# Notebook: a minibinder against adenosylmethionine decarboxylase

The target is adenosylmethionine decarboxylase from Bacteroidota, an enzyme of polyamine synthesis. The sequence used may be a single domain of it.

MDKYISTKGIHYLLDLWNCNQKILNQPNTLLNILTTCSEKLDTQVVGKCFHQFQPQGVTGILLLAESHISIHTFPEYNYASIDFYLCSTDRDATEAITWIIDQLSSQKWHIKTLVRGVF

The binder is a 93-residue minibinder.

Starting design: RRRREVDAEEVARAAEELVREAAEHKGEEVELYFEAIIPEEEDGKERERVRSGVLTFPVGDISPSSILSFLQSLARRAIREGATEVSFWFRRV

Predicted structure:
């Protein structure tokens, strides 16, 4: 019996406003938050790259076994831009999303979802 | 001054009804809004903190149960923080 692999995935685009300014400029804290997020998505981190800008701001990416989580922070605006992708399954991302909103203390957020990989 | 306690069972039931109504618009994109009003005291004065957001998604491609779980998780967290009002509604795009 042949295994059929769907190319469908869901891309989550998070705009998090009114966040805790201090956390947005702490790359190790952000790494820990996103690592926990990957666990809530039931996936494994296989790589990471984080860069802190002067005078402030962090860009980071976690490479996951099947996808990624990325973040761009703008502490001067209390804003973070996060995206992640979930492959082919009807995996529930709600716990991961609420974790991120809570850990960054975002008081105003916009989340857009995009279905990818369908005809 | 008006105060309301948030009944978690009523919020959960309202979320179920809203998600059911949104699901009728299969093939359309909807904006699902959330708002919670959380009273705070700062410098001896009463203040209200508003937590709010919007989820934009295509109906039919994300399961209603996932959307419901998302709303209920937001509501429970707001109630735990002392929210006196939790509101949600949707709008077609």

Structures and outcomes alike are computed: each effect is inferred by comparing how a structure prediction model rates the interfaces, and nothing here is measured.

In the starting model, the binder lays strand 2 alongside a target strand running from Q107 to T113. Binder residues S52, V54 and T56 form backbone-to-backbone hydrogen bonds with Q107, W109, I111 and T113, so the two strands pair like neighbors in one sheet. Around this pairing, binder F34 sits against W109, L55 against I111, and I62 against I10 and T113. Binder helix 2 covers the other side: F70 reaches T94, I97, T98, W109 and I111, L74 touches T98 and W109, and R77 forms a salt bridge with D102. At the edge, binder E29 pairs with K112.

Each variant below carries two replacements and is compared with the baseline, the best design so far.

## Variant 1

The replacements are S to T at position 52 and G to A at position 53, adjacent on strand 2. With this pair, the predicted association with the target seems to deteriorate, by a large margin. In the baseline, S52 holds backbone hydrogen bonds with Q107 and W109, while G53 only grazes W109. The variant has no reliably placed interface, so its new contacts can't be read. Both changes add bulk beside the pairing strand, which may disturb it, but the two effects can't be separated. The baseline stays.

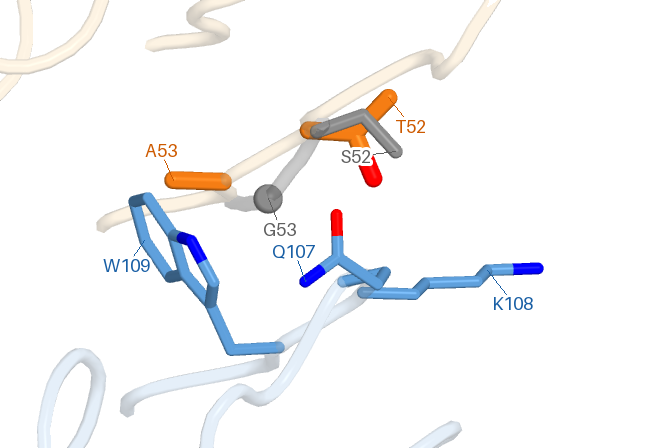
S52T and G53A laid onto the earlier design's pose, old side chains in gray and new ones in orange, with target residues Q107, K108 and W109 in blue. In every panel, a dashed line is a polar contact in that particular model; the description keeps to bonds found in a majority of the models.

## Variant 2

Entry: F to V at position 34 (strand 1) and S to K at position 52 (strand 2). Predicted effect: strongly unfavorable for binding. F34 rests against the target's W109, and V34 keeps only a light touch there. K52 retains the backbone pairing with Q107 and W109 but now lies against K108, and the salt bridge between binder E29 and target K112 disappears. Losing an aromatic surface and bringing two positive charges together are both plausible costs, though the pair doesn't show which matters more. The baseline is unchanged.

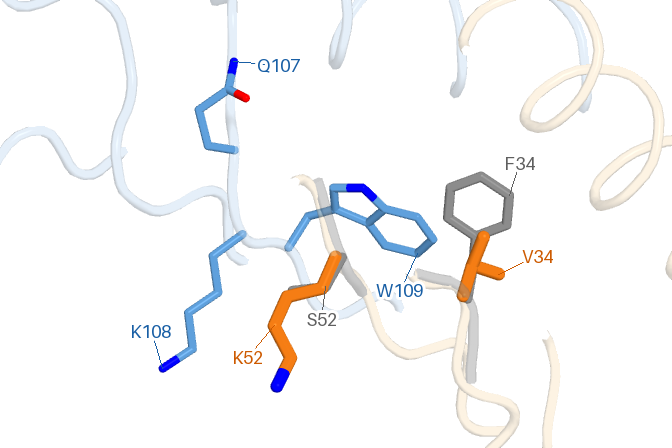
S52K and F34V, shown with target residues Q107, K108 and W109.

## Variant 3

The replacements are R to K at position 51 (strand 2) and S to F at position 66 (helix 2). After them, the predicted affinity for the target is higher, a plain gain. R51 lies against Q107; K51 makes only light contact with D102, S106 and Q107. S66 merely brushes D92 and T94, whereas F66 settles against Y12, A93 and I97. The likely benefit is this new nonpolar contact, although R51K was not tested separately. The gain comes despite the loss of E29's salt bridge and of some contact from F70 and L74. This variant becomes the baseline, carrying K51 and F66.

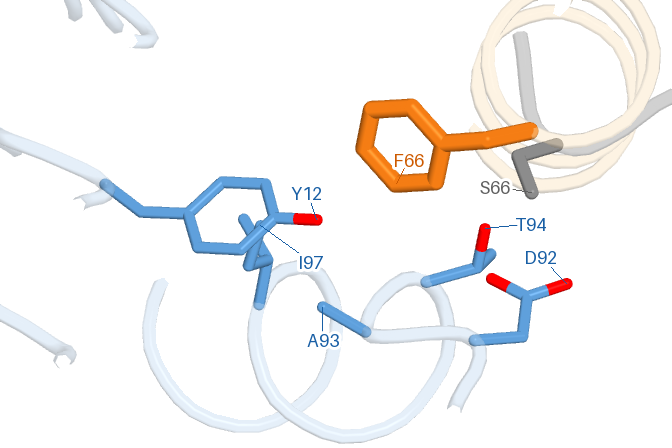
S66F, shown with target residues Y12, D92, A93, T94 and I97.

## Variant 4

The replacements are G to Q at position 53 (strand 2) and F to N at position 70 (helix 2). If you make both in this binder, predicted binding to the target goes down sharply. Q53 gains a hydrogen bond to W109 and contact with W109 and I111. F70, however, had covered I97, T98, W109 and I111, and N70 only skims T94 and I111. A small polar side chain probably can't replace the ring on this largely nonpolar patch, though Q53 may also contribute to the loss. The baseline stays.

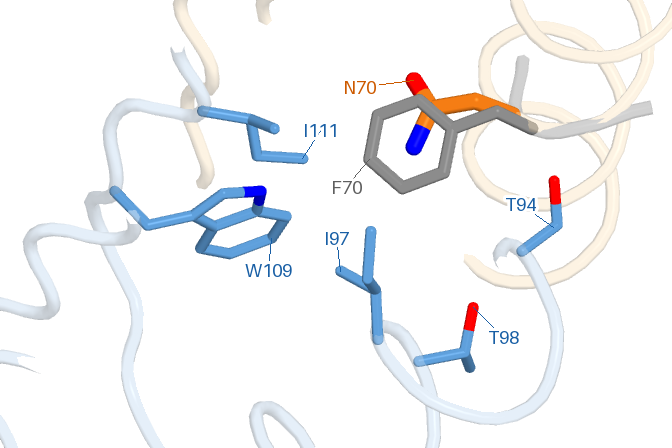
F70N, shown with target residues T94, I97, T98, W109 and I111.

## Variant 5

The replacements are K to P at position 51 and L to A at position 55, both on strand 2. Predicted binding with this pair worsens plainly. P51 retains only a faint contact with Q107. L55 had sat firmly against the target's I111, while A55 merely grazes W109 and I111. The shorter side chain leaves less nonpolar contact, a likely part of the cost. Proline can also disrupt a strand, so neither replacement can be blamed alone. The baseline stays.

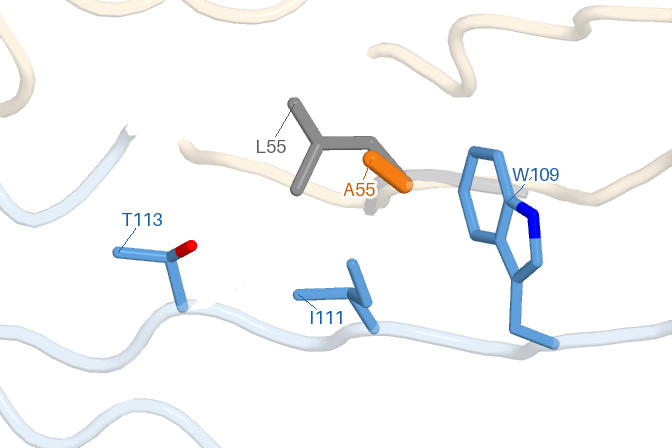
L55A, shown with target residues W109, I111 and T113.

## Variant 6

The replacements are R to Q at position 49 (strand 2) and I to Y at position 62 (a loop). With them, the association seems to deteriorate, a plain loss by prediction. Yet Q49 keeps the hydrogen bond to Q107 and rests against it, and Y62 keeps I10 and T113 while adding V115 and a hydrogen bond to T113. Elsewhere, R77 loses contact with D102. The gained contacts don't explain the poorer result, and the pair leaves its source open. The baseline stays.

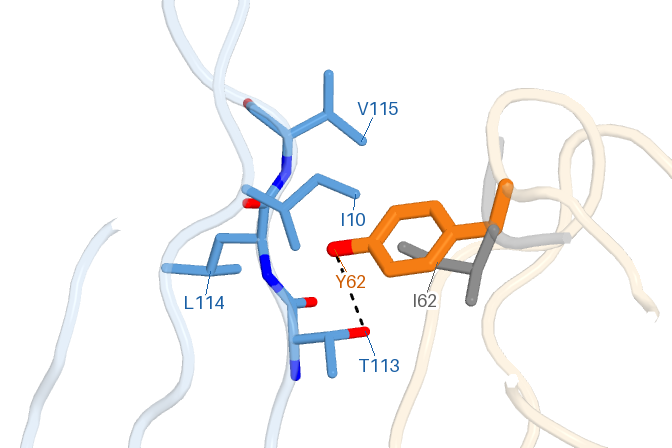
I62Y, shown with target residues I10, T113, L114 and V115.

## Variant 7

Entry: G to M at position 53 and V to N at position 54, neighbors on strand 2. Predicted effect: strongly unfavorable for binding. G53 barely meets W109, while V54 pairs through its backbone with W109 and I111 and rests against H110. The model cannot place the variant's interface dependably, so no replacement contacts can be described. A long side chain in place of glycine may be hard to accommodate, but V54N could be responsible too. The baseline is unchanged.

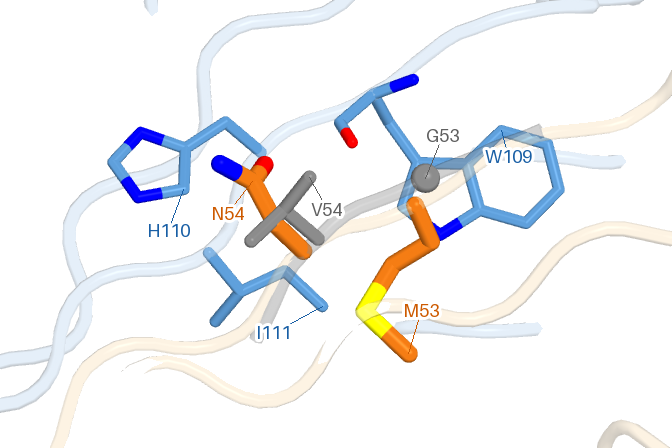
V54N and G53M, shown with target residues W109, H110 and I111.

## Variant 8

The replacements are G to I at position 53 and L to I at position 55, again on strand 2. After them, the predicted affinity for the target is much lower. In the baseline, G53 lightly touches W109 and L55 covers I111. Once more, the variant's interface is too uncertain to read. L55I preserves nonpolar character, so the bulk added at glycine is a reasonable suspect, but the pair doesn't prove it. The baseline stays.

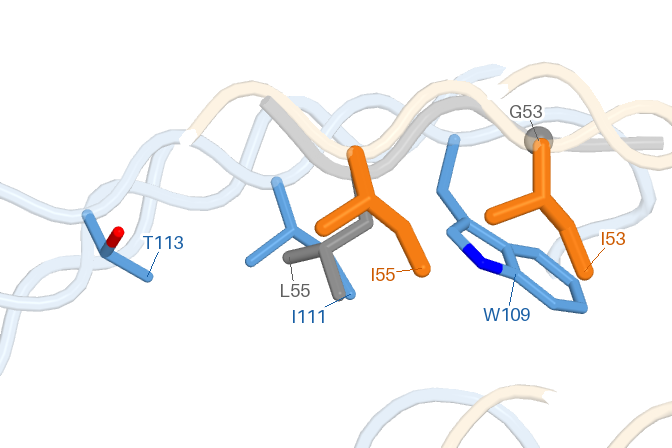
L55I and G53I, shown with target residues W109, I111 and T113.

## Variant 9

The replacements are S to E at position 52 (strand 2) and F to Y at position 70 (helix 2). If you make both in this binder, predicted binding to the target goes up, a plain gain. E52 keeps the backbone pairing with Q107 and W109 and now lies against K108, whose charge is opposite. Y70 gives up contact with I97 and T98 but keeps I111 and hydrogen-bonds to W109. Nearby, K51 now meets W109 and L74 regains T98. The charge match and the tyrosine's added polarity may both help; their shares are unknown. This variant becomes the baseline, carrying E52 and Y70.

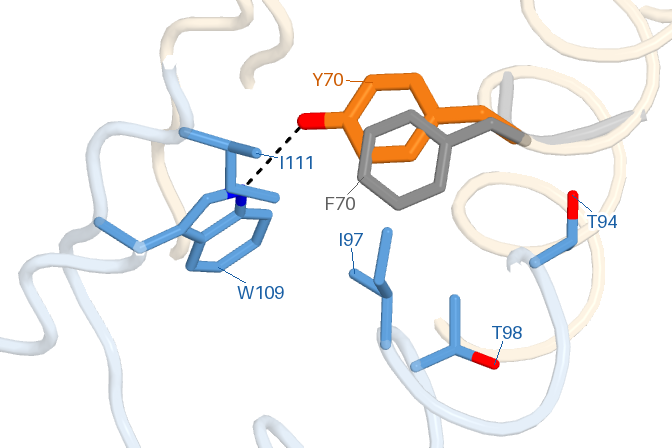
F70Y, shown with target residues T94, I97, T98, W109 and I111.

## Variant 10

The replacements are A to R at position 12 (helix 1) and V to I at position 50 (strand 2). Predicted binding with this pair holds. Position 12 has no steady target contact with either residue, and position 50 only brushes Q107 before and after. S73 picks up a hydrogen bond to T98, without a visible net benefit. Changes this far from the main contacts would be expected to matter little. The baseline stays.

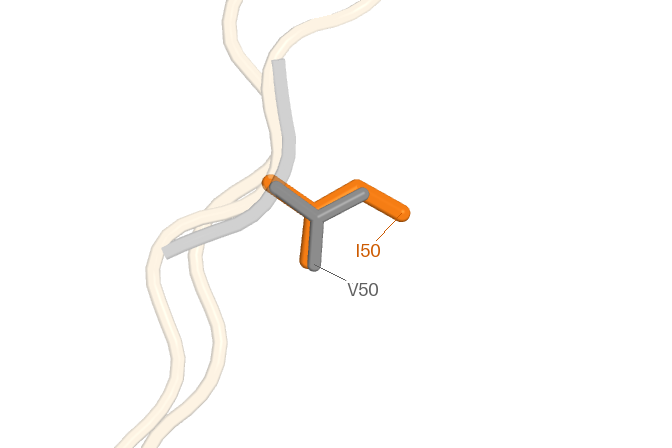
V50I, with no target residue close enough to be drawn.

## Variant 11

The replacements are F to R at position 34 (strand 1) and L to F at position 74 (helix 2). With them, the association seems to deteriorate, a large loss by prediction. R34 still lies against W109, as does F74, though F74 gives up the contact L74 had with T98. S69 even gains hydrogen bonds to D92 and T94. Contact alone therefore doesn't account for the drop. Replacing an aromatic, nonpolar side chain with a charged one at 34 may be costly, but L74F can't be excluded. The baseline stays.

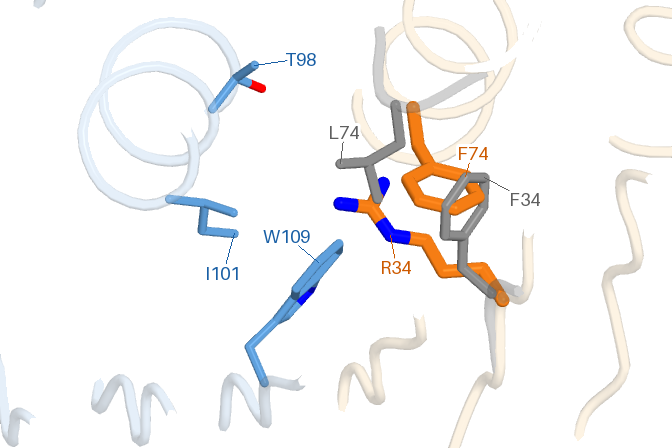
L74F and F34R, shown with target residues T98, I101 and W109.

## Variant 12

Entry: I to L at position 62 (a loop) and S to R at position 73 (helix 2). Predicted effect: about neutral for binding. L62 keeps T113 but loses I10. S73 only skims T94, E95 and T98, while R73 lies against all three, with a hydrogen bond to T94 and a salt bridge to E95. Meanwhile, T56 loses some contact with K112 and T113, and F66 loses I97. These losses may offset the new charge pair. The baseline stays.

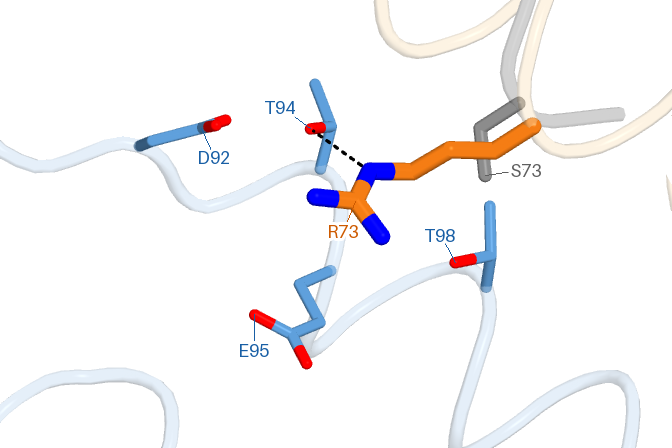
S73R, shown with target residues D92, T94, E95 and T98.

## Variant 13

The replacements are V to I at position 50 (strand 2) and S to R at position 73 (helix 2). After them, the predicted affinity for the target is about the same. I50 brushes Q107 just as V50 did. R73 again reaches T94, E95 and T98 and forms the salt bridge with E95, while R77 loses its contact with T98. An exposed charge pair may bring little net gain. The baseline stays.

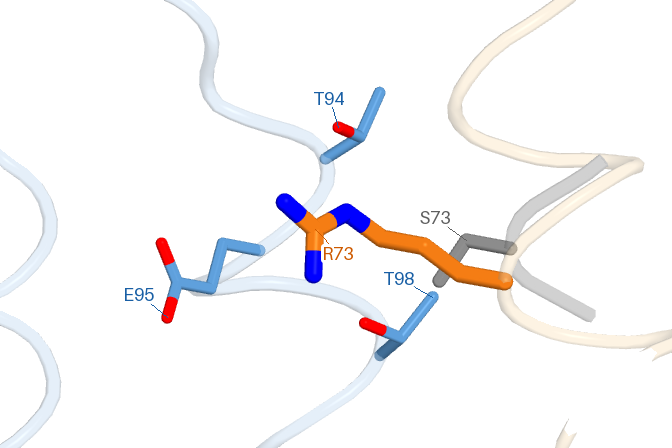
S73R, shown with target residues T94, E95 and T98.

## Variant 14

The replacements are S to R at position 73 and R to Q at position 77, both on helix 2. If you make both in this binder, predicted binding to the target stays about where it was. R73 forms a salt bridge with E95 and a hydrogen bond to T94. R77 had bridged E95 and D102 and hydrogen-bonded to T98; Q77 only grazes T98 and D102. One charged contact may stand in for another here. The baseline stays.

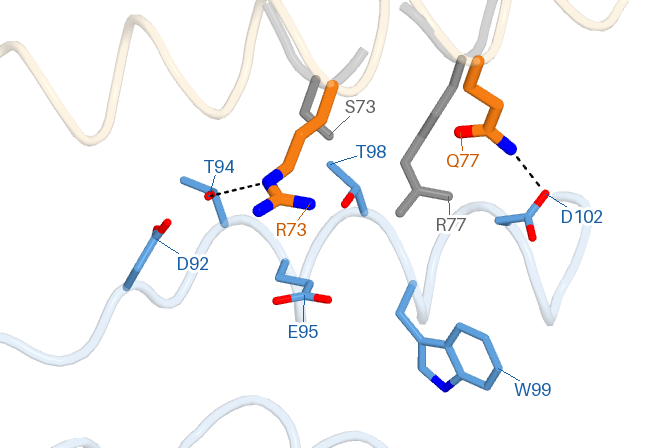
S73R and R77Q, shown with target residues D92, T94, E95, T98, W99 and D102.

## Variant 15

The replacements are R to Y at position 3 (a loop) and S to R at position 73 (helix 2). Predicted binding with this pair holds roughly level. Position 3 has no steady target contact either way. R73 makes its familiar salt bridge with E95 and hydrogen bond to T94, and R77 again loses T98. That trade may explain why the added contacts bring no visible gain. The baseline stays.

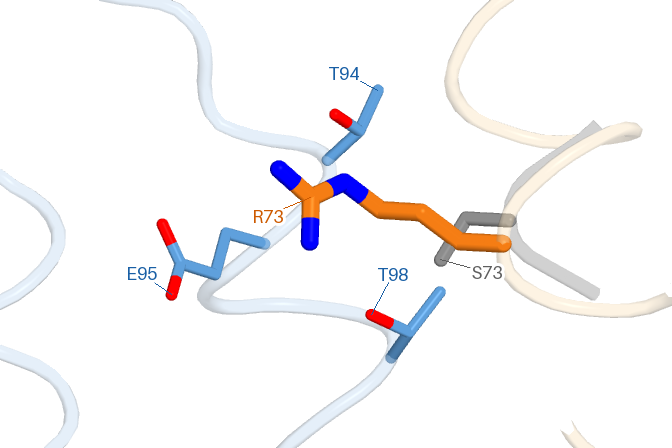
S73R, shown with target residues T94, E95 and T98.

## Variant 16

The replacements are V to I at position 50 (strand 2) and I to V at position 62 (a loop). With them, the association seems to hold, by prediction. I50 still only brushes Q107. I62 sits against I10 and T113, and the shorter V62 touches both more lightly. Position 62 may tolerate a modest loss of bulk while it stays nonpolar. The baseline stays.

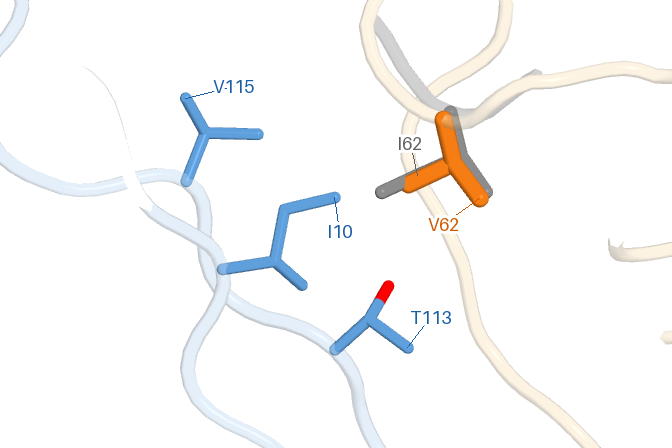
I62V, shown with target residues I10, T113 and V115.

## Variant 17

Entry: F to W at position 66 and Y to H at position 70, both on helix 2. Predicted effect: plainly unfavorable for binding. W66 keeps Y12, A93 and I97 and adds D92, including a hydrogen bond. Y70 had hydrogen-bonded to W109 and rested against I111; H70 loses the W109 contact and only skims T94, I97, T98 and I111. The weakened contact at 70 is the likelier cost, though W66 was not tested alone. The baseline is unchanged.

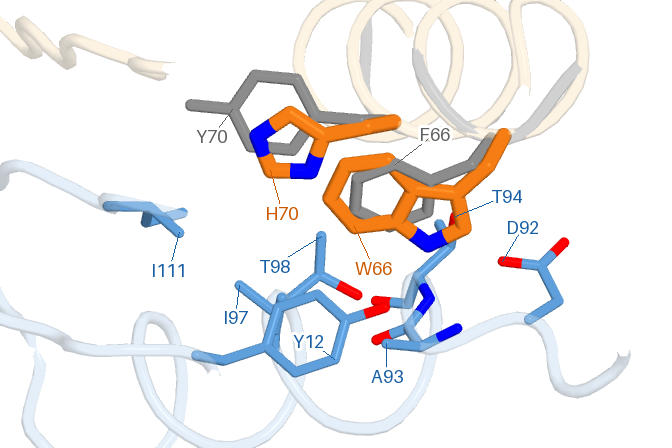
F66W and Y70H, shown with target residues Y12, D92, A93, T94, I97, T98 and I111.

## Variant 18

The replacements are V to E at position 54 (strand 2) and L to I at position 74 (helix 2). After them, the predicted affinity for the target is about the same. E54 keeps the backbone pairing with W109 and I111 and the contact with H110. I74 keeps W109 but loses T98, and E52 loses K108. The preserved strand pairing may explain the tolerance at 54. The baseline stays.

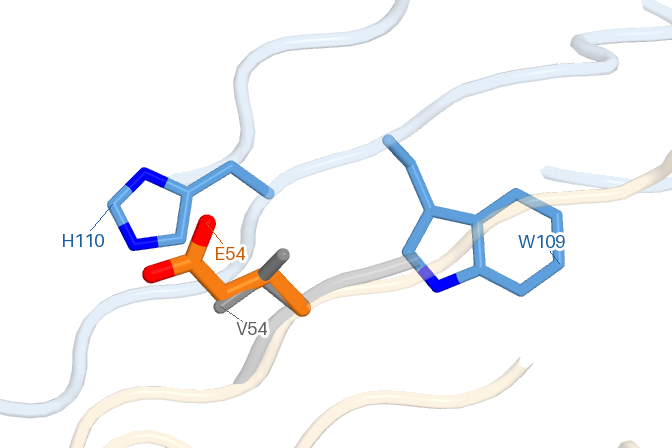
V54E, shown with target residues W109 and H110.

## Variant 19

The replacements are S to N at position 69 and R to Y at position 77, both on helix 2. If you make both in this binder, predicted binding to the target stays put, more or less. N69 keeps T94 and gains a hydrogen bond to D92. Y77 still lies against T98 and D102 but gives up the salt bridges to E95 and D102. Contact through size may partly replace the lost charge. The baseline stays.

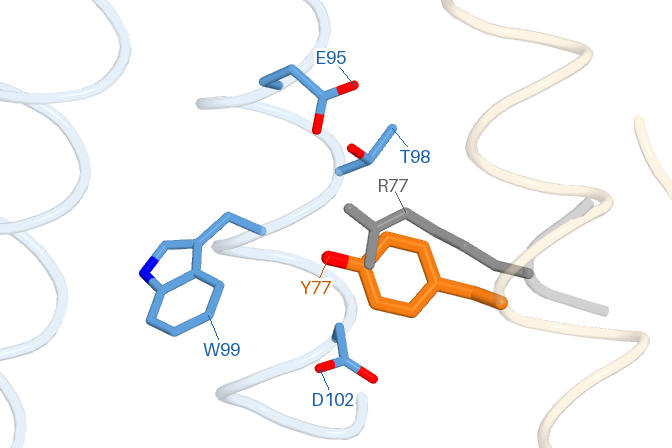
R77Y, shown with target residues E95, T98, W99 and D102.

## The final design

The best design is the baseline set by variant 9. It carries R51K, S52E, S66F and F70Y, and its predicted binding is far better than the start's.

Final design: RRRREVDAEEVARAAEELVREAAEHKGEEVELYFEAIIPEEEDGKERERVKEGVLTFPVGDISPSFILSYLQSLARRAIREGATEVSFWFRRV

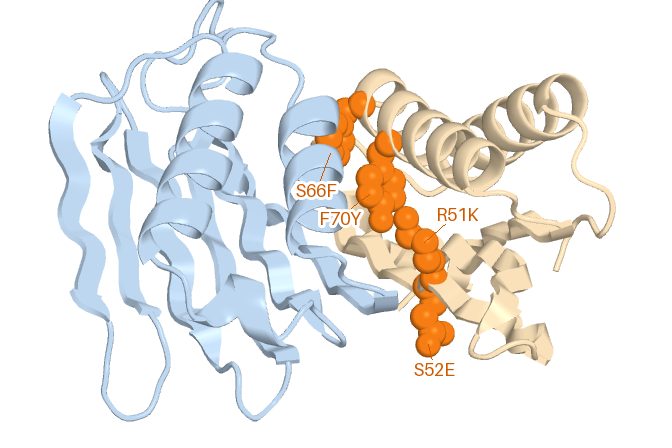
The whole final complex, target in pale blue and binder in pale orange, with the side chains that differ from the start as orange spheres.

## What this target wants from a binder

The predictions favor a binder strand that pairs with the target's Q107 to T113 strand, flanked by a helix with nonpolar and aromatic side chains. On the strand, position 53 is best left as glycine: all four replacements tried there came with large predicted losses, though always beside a second change. Position 52 faces K108, where glutamate appears in a gain and lysine in a loss. Position 55 favors leucine against I111, with the same doubt about paired changes.

Position 34 favors phenylalanine against W109; valine and arginine both appear in much weaker variants. On the helix, position 66 favors a large aromatic side chain near Y12, A93 and I97, and phenylalanine is the safer choice. Position 70 favors tyrosine, which joins ring contact to a hydrogen bond with W109; asparagine and histidine both appear in losses.

Other positions look more forgiving. Position 62 accepts leucine or valine, while tyrosine appears only in a poorer pair. Arginine at 73 repeatedly gains a salt bridge with E95 without a predicted improvement, and position 77 tolerates glutamine or tyrosine. The main things to avoid are bulk at 53, positive charge facing K108, and small or polar substitutes for the aromatic contacts. A longer list of contacts is not, by itself, a sign of stronger predicted binding.